# An antibody Fv against a bacterial cupin

The surface our antibody Fv covers is mostly loops, with a little helix and strand at one side. It mixes glycines, prolines and leucines with several acidic side chains, and it belongs to a bacterial cupin type-2 domain-containing protein.

Target sequence: MPNILRATDRPTDAPRTIKFEGGHYGADVSFFAVVSDPGKRVGLHVHPYTEIWMVQEGMVRFRAGEEIVEAEPGDIMIVEPETAHGFENIGDGVLKMMCIHDAPGITQTFLDPDDA

Starting Fv: VH: EVQLQESGPSLVKPSQTLSLTCSVTGDVKSVNAVSWIRKFPGNKLEYMGYILRDGRTYYHPSLKSRISITRDTSKNQYYLQLNSVTTEDTATYYCASSPYSVWGAGTTVTVSS VL: DIVLTQSPATLSVTPGDSVSLSCRASQSVNFALHWYQQKSHESPRLLIKYARTLLSGIPSRFSGSGSGTDFTLSINSVETEDFGMYFCQQLEQLPYTFGGGTKLEIK

Predicted starting complex, target first:
Amino acid sequence: MPNILRATDRPTDAPRTIKFEGGHYGADVSFFAVVSDPGKRVGLHVHPYTEIWMVQEGMVRFRAGEEIVEAEPGDIMIVEPETAHGFENIGDGVLKMMCIHDAPGITQTFLDPDDA
Amino acid sequence: EVQLQESGPSLVKPSQTLSLTCSVTGDVKSVNAVSWIRKFPGNKLEYMGYILRDGRTYYHPSLKSRISITRDTSKNQYYLQLNSVTTEDTATYYCASSPYSVWGAGTTVTVSS
Amino acid sequence: DIVLTQSPATLSVTPGDSVSLSCRASQSVNFALHWYQQKSHESPRLLIKYARTLLSGIPSRFSGSGSGTDFTLSINSVETEDFGMYFCQQLEQLPYTFGGGTKLEIK
């Protein structure tokens, strides 16, 4: 019998962005399923593991290391460990993307504490 | 495979600046960050800080006023500078790579008159 | 700062014994807990990353378990090369911190 986390079982006050930590289920990967409004941004942070971003809806501006890249639905961004990165929703609608973390739990270290 | 090796003086006088070098050889492209860690007498380990591939740094708050971590990417070398040392800075100093935490052999520094 | 408390401070065992080493965090570190081995006059060697993932080249007699605040490093059938110091390290929150260590020694 598979382990099923039903959307209808989430609390009514749960955030729109889903945080899943696979270690609780015997998995070695975790993710955010991001839902972000226009103009929202996440400041620079690092992880000690690889992160993979896939844009599902909307437009995003990624900062990774010294690179700034704009991405659209279907685009995949791979961020190496210990690379400073962040993003901004630059579209006029909602941004939806998967942010997959290559670890059983999510660890984020913000480079500017005010961005946490 | 990556290898790290610390070098620098073994004796530093109080109030002077401690300067150490971490030399990285082998698979240098696999190193995304370098950390400095020290081990005090009595086996206590303290994480001092790091430098990322893009040059951004983090310093332990207790050291922030006197520590500097820098690098020279053309030489694959990383540097630790600790100003105004006291006898409490006597320790074995290590550099370590990220993500897979390969440590150097360590270098023992004694701070004494 | 997150304090990691390792117990016991010393384990005296005979080769062939199985042992468990404890690391307890003062607050949750989720899965961000590494285990190191340091033998006399050697640098630390990473054994286990993220609580349970064994690094390549580390013998399968080593294993890790736990999450949150309570973590265990287990060694099935200790071998003579296993004697030395064992440290846990948390990477959930800066400054990263280490436990005080457990010395594994021959009885």

H: and L: mark the binder's heavy and light chains, and target residues carry no prefix. Numbering runs sequentially along each chain, without an antibody scheme. All the structures and binding effects we discuss are computed, and none is measured. Each trial is compared with the current lead, the best design so far.

## Trial 1: L:F31T

We begin with L:F31T in CDR-L1, which is predicted to be severely deleterious. The phenylalanine rests against G23, H24, P104 and G105; with threonine, the Fv cannot be placed reliably. Glycines leave backbone exposed for a flat ring to cover, and a short, branched side chain probably cannot do that job.

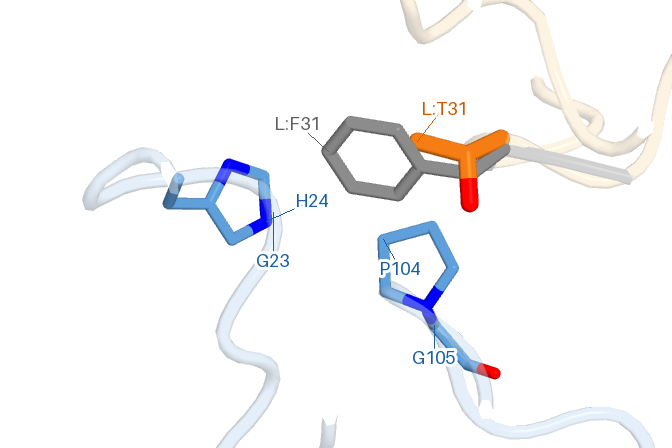
L:F31T overlaid on the earlier pose near G23, H24, P104 and G105, with the old side chain gray, the new one orange and target residues blue. Only one of the repeated predictions is pictured each time, with dashes for its possible hydrogen bonds; the text counts only contacts that most of the models share.

## Trial 2: H:D54R and L:T53V

With H:D54R and L:T53V, the Fv is predicted to bind far more weakly. Both original residues are peripheral: H:D54 grazes G65, E66 and A84, and L:T53 brushes D28. The variant has no dependable pose, and such faint contacts explain neither the size of the loss nor which substitution causes it.

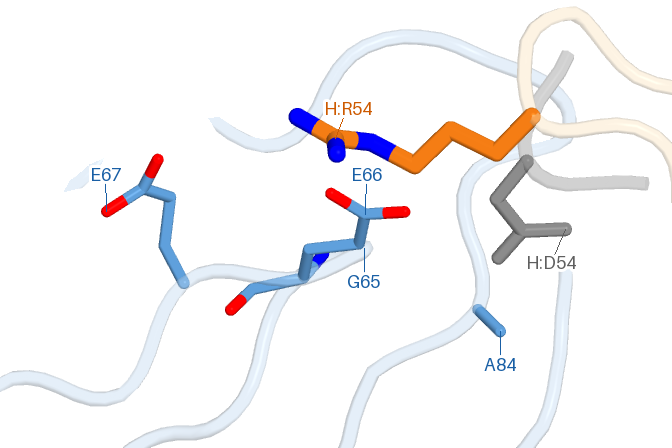
H:D54R beside target G65, E66, E67 and A84.

## Trial 3: H:D54E, L:Y50F and L:R52W

Together, H:D54E, L:Y50F and L:R52W are predicted to be beneficial, and all three enter the current lead. In CDR-L2, L:R52 makes a salt bridge with D28 and hydrogen bonds to the backbone of G23 and A27. Tryptophan instead lies against G23 and P104 while hydrogen bonding to D28.

L:F50 keeps the tyrosine's contacts with P48, Y49, A103 and P104. H:E54 stays marginal, and H:N32 loses its packing against P81. More aromatic cover around P104 may explain the gain, though we cannot separate the substitutions.

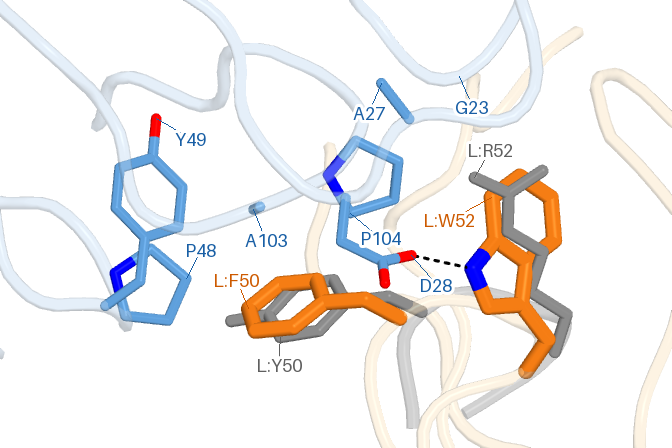
L:R52W and L:Y50F with target G23, A27, D28, P48, Y49, A103 and P104.

## Trial 4: H:N32G, H:Y58S and L:F31S

The combination of H:N32G, H:Y58S and L:F31S is far inferior by the score. No reliable complex emerges. We remove both the amide that bonds to the P81 backbone and the ring over G23 and P104; H:Y58 has no consistent contact to lose. Given trial 1, the missing L:F31 ring could be enough.

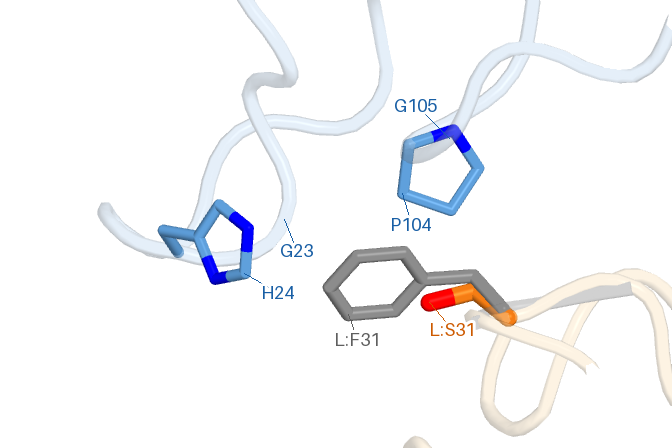
L:F31S near target G23, H24, P104 and G105.

## Trial 5: H:E54S, H:R56D and L:W52S

Next come H:E54S, H:R56D and L:W52S, jointly predicted to be neutral, so the current lead stands. Neither serine holds a steady contact, while H:D56 touches L111 as the arginine does in the current lead. Surprisingly, the tryptophan's contacts vanish at no net cost. The other substitutions may compensate, but the contacts do not show how.

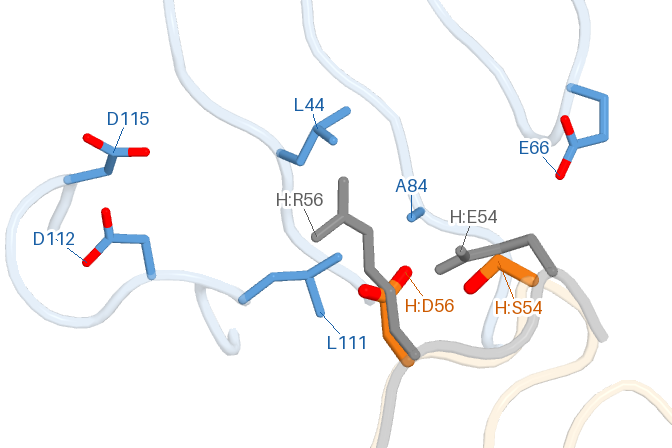
H:R56D and H:E54S among target L44, E66, A84, L111, D112 and D115.

## Trial 6: H:S98T and L:Y96L

Pairing H:S98T with L:Y96L, one in each CDR3, is predicted to be helpful, and we carry both forward. Their own contacts actually fade: threonine only skims E82, where serine packs, and leucine loses the tyrosine's slight touch on T109. Meanwhile L:L91 gains contact with P48. The benefit may be indirect, through a small shift in how the loops sit.

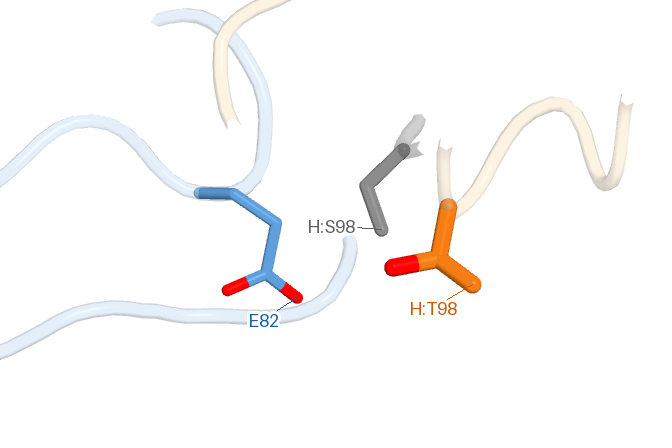
H:S98T next to target E82.

## Trial 7: L:F31N

L:F31N alone is predicted to be very harmful. Replacing the ring that spans G23, H24, P104 and G105 leaves no trustworthy pose. A small polar amide presumably offers too little nonpolar surface for this patch.

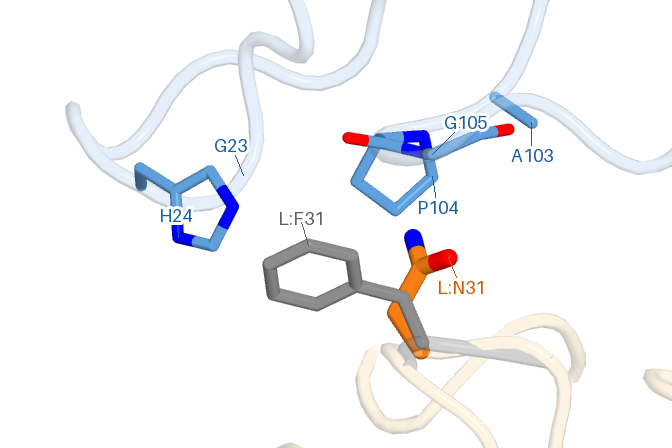
L:F31N laid onto the earlier pose by target G23, H24, A103, P104 and G105.

## Trial 8: L:F31Q

With L:F31Q, the Fv is again predicted to bind much more weakly. Glutamine reaches farther than asparagine, yet the placement remains uncertain. The patch around G23 and P104 seems to need a broad hydrophobic face, which extra length does not supply.

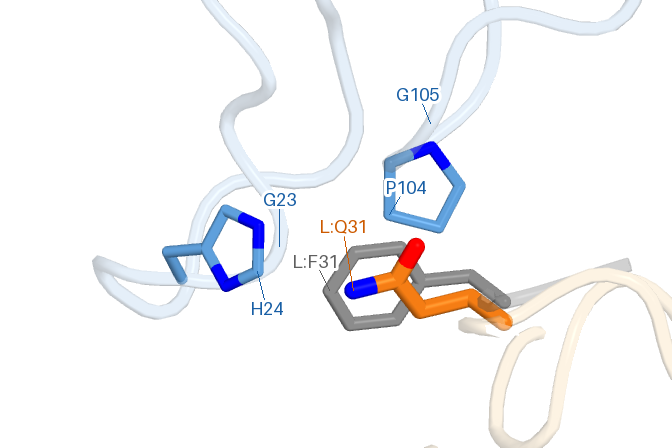
L:F31Q superimposed on the earlier pose, with target G23, H24, P104 and G105.

## Trial 9: H:A33R and L:F50W

H:A33R with L:F50W is predicted to be deleterious. Arginine keeps the alanine's contact with E82 and adds a salt bridge, while tryptophan meets the same residues as phenylalanine. The contacts alone do not explain the loss, although extra bulk may fit poorly. Notice that a new salt bridge does not guarantee a better design.

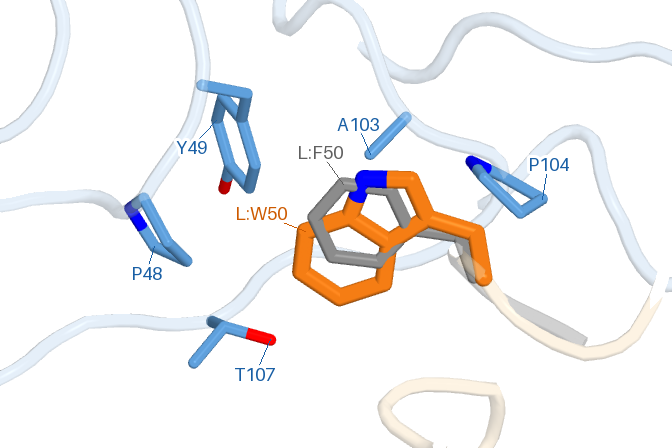
L:F50W with target P48, Y49, A103, P104 and T107.

## Trial 10: H:L52I and L:F50W

Now L:F50W comes with H:L52I, and the pair is inferior by the score. Isoleucine preserves the contact with L111 and tryptophan keeps its neighbours, but L:L91 loses P48. Two setbacks sharing L:F50W cast suspicion on the larger ring, although it is never tested alone.

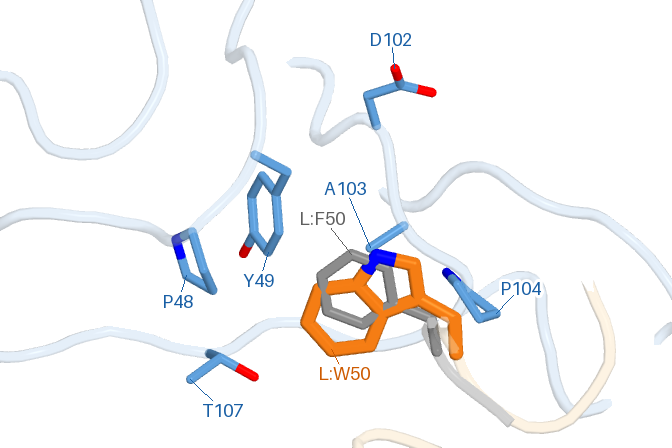
L:F50W amid target P48, Y49, D102, A103, P104 and T107.

## Trial 11: L:N30S and L:L94T

The substitutions L:N30S and L:L94T are predicted to be strongly deleterious together. Serine gives up the asparagine's hydrogen bond to E21, and threonine hardly reaches T109, against which leucine packs. Both side chains are shorter, so lost reach is a plausible cause at either site.

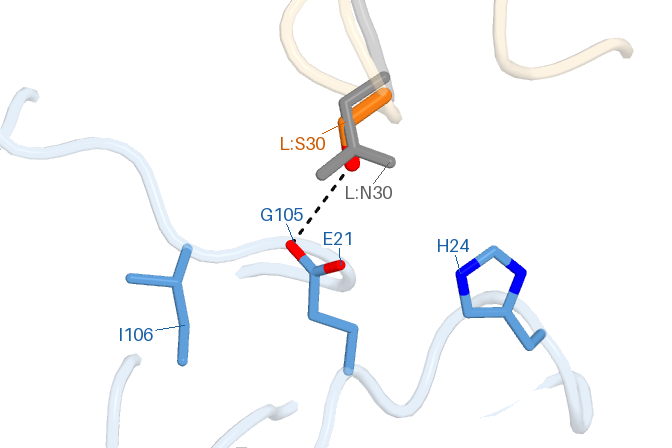
L:N30S near target E21, H24, G105 and I106.

## Trial 12: H:N32K and H:L52N

An Fv carrying H:N32K and H:L52N is predicted to bind more weakly. In the current lead, H:N32 of CDR-H1 hydrogen bonds to E80 and the P81 backbone and leans on E82. Lysine engages only E80, with a salt bridge. H:N52 leaves L111 for glancing contacts with E82 and A84. Either loss could outweigh the salt bridge and a new contact between H:E54 and G65.

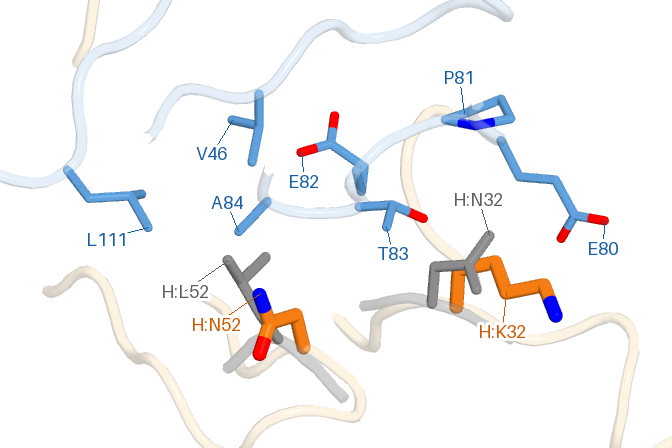
H:N32K and H:L52N with target V46, E80 through A84, and L111.

## Trial 13: H:N32Q and L:W52R

Combining H:N32Q with the reversion L:W52R is predicted to be harmful. Glutamine bonds to E80 and T83 and lies along E80 through E82, but drops the bond to the P81 backbone. Arginine bonds to the G23 backbone without recovering its D28 salt bridge or the tryptophan's packing. L:L91 also loses P48, and either substitution could be responsible for the decline.

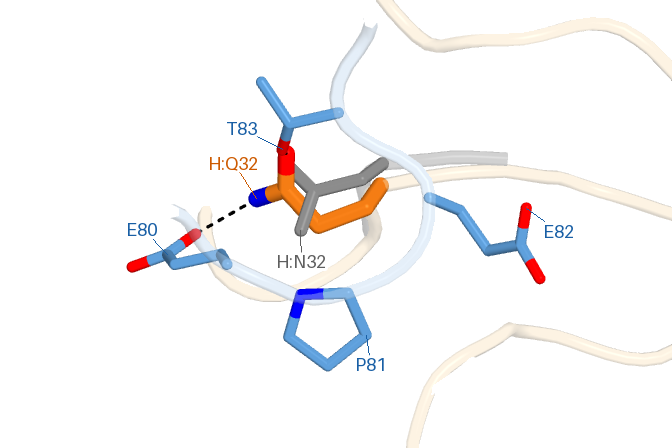
H:N32Q beside target E80, P81, E82 and T83.

## Trial 14: H:K29V, H:T98P and L:F31N

The variant with H:K29V, H:T98P and L:F31N is greatly inferior by the score. Its position on the target is unresolved. H:K29 and H:T98 only brush E80 and E82, respectively, and trial 7 shows that L:F31N suffices for such a loss.

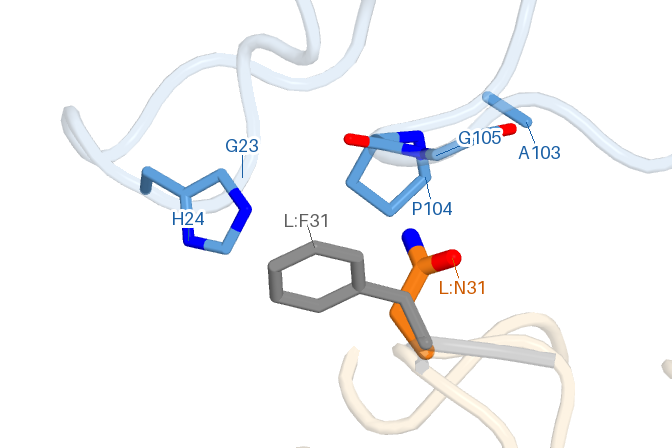
L:F31N mapped onto the earlier pose near target G23, H24, A103, P104 and G105.

## Trial 15: H:A33L

H:A33L is predicted to be harmless, with no gain, so we keep alanine. Both side chains sit against E82. There appears to be room here, but the added carbons find no new partner.

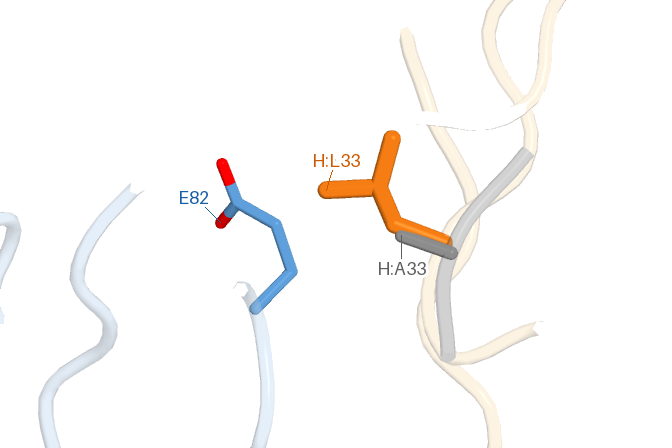
H:A33L alongside target E82.

## Trial 16: H:R56Y

With H:R56Y in CDR-H2, the Fv is predicted to bind more tightly and becomes the current lead. Arginine contacts L111, whereas tyrosine spans both L44 and L111. Nearby, H:E54 settles against G65 and hydrogen bonds to the A84 backbone, although L:L91 loses P48. This substitution earns the credit alone, probably because an aromatic ring suits two leucines better than a charged side chain does.

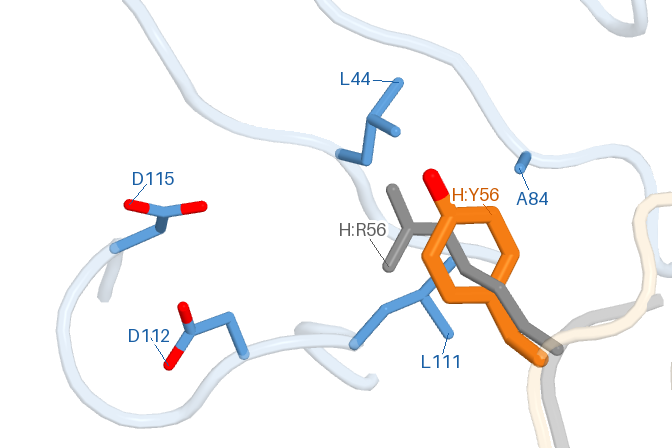
H:R56Y with target L44, A84, L111, D112 and D115.

## What this target wants

The design from trial 16 is our best, far superior to the start by the score and with a confidently predicted interface. It carries H:D54E, H:R56Y, H:S98T, L:Y50F, L:R52W and L:Y96L.

Final Fv: VH: EVQLQESGPSLVKPSQTLSLTCSVTGDVKSVNAVSWIRKFPGNKLEYMGYILREGYTYYHPSLKSRISITRDTSKNQYYLQLNSVTTEDTATYYCASTPYSVWGAGTTVTVSS VL: DIVLTQSPATLSVTPGDSVSLSCRASQSVNFALHWYQQKSHESPRLLIKFAWTLLSGIPSRFSGSGSGTDFTLSINSVETEDFGMYFCQQLEQLPLTFGGGTKLEIK

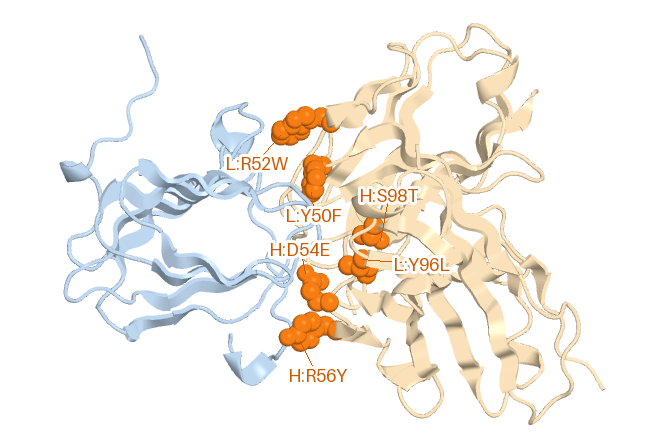
The final complex, with the target pale blue, the binder pale orange and side chains that differ from the start as orange spheres.

Above all, the predictions favor keeping L:F31 over G23, H24, P104 and G105. Beside it, they favor L:F50 against P48 and Y49, the L:N30 amide at E21 and the L:L94 aliphatic chain at T109. L:W52 fits too, although its necessity is unproven.

On the heavy chain, they favor H:N32 bonding to E80 and the P81 backbone, a hydrophobic H:L52 on L111, and an aromatic H:Y56 across L44 and L111, with H:E54 reaching A84. H:A33, H:T98 and H:P99 complete the cover of P81 and E82.

They argue most firmly against small or polar replacements for L:F31. More tentatively, they discourage enlarging L:F50, shortening L:N30 and L:L94 together, or adding positive charge simply because a target glutamate is near.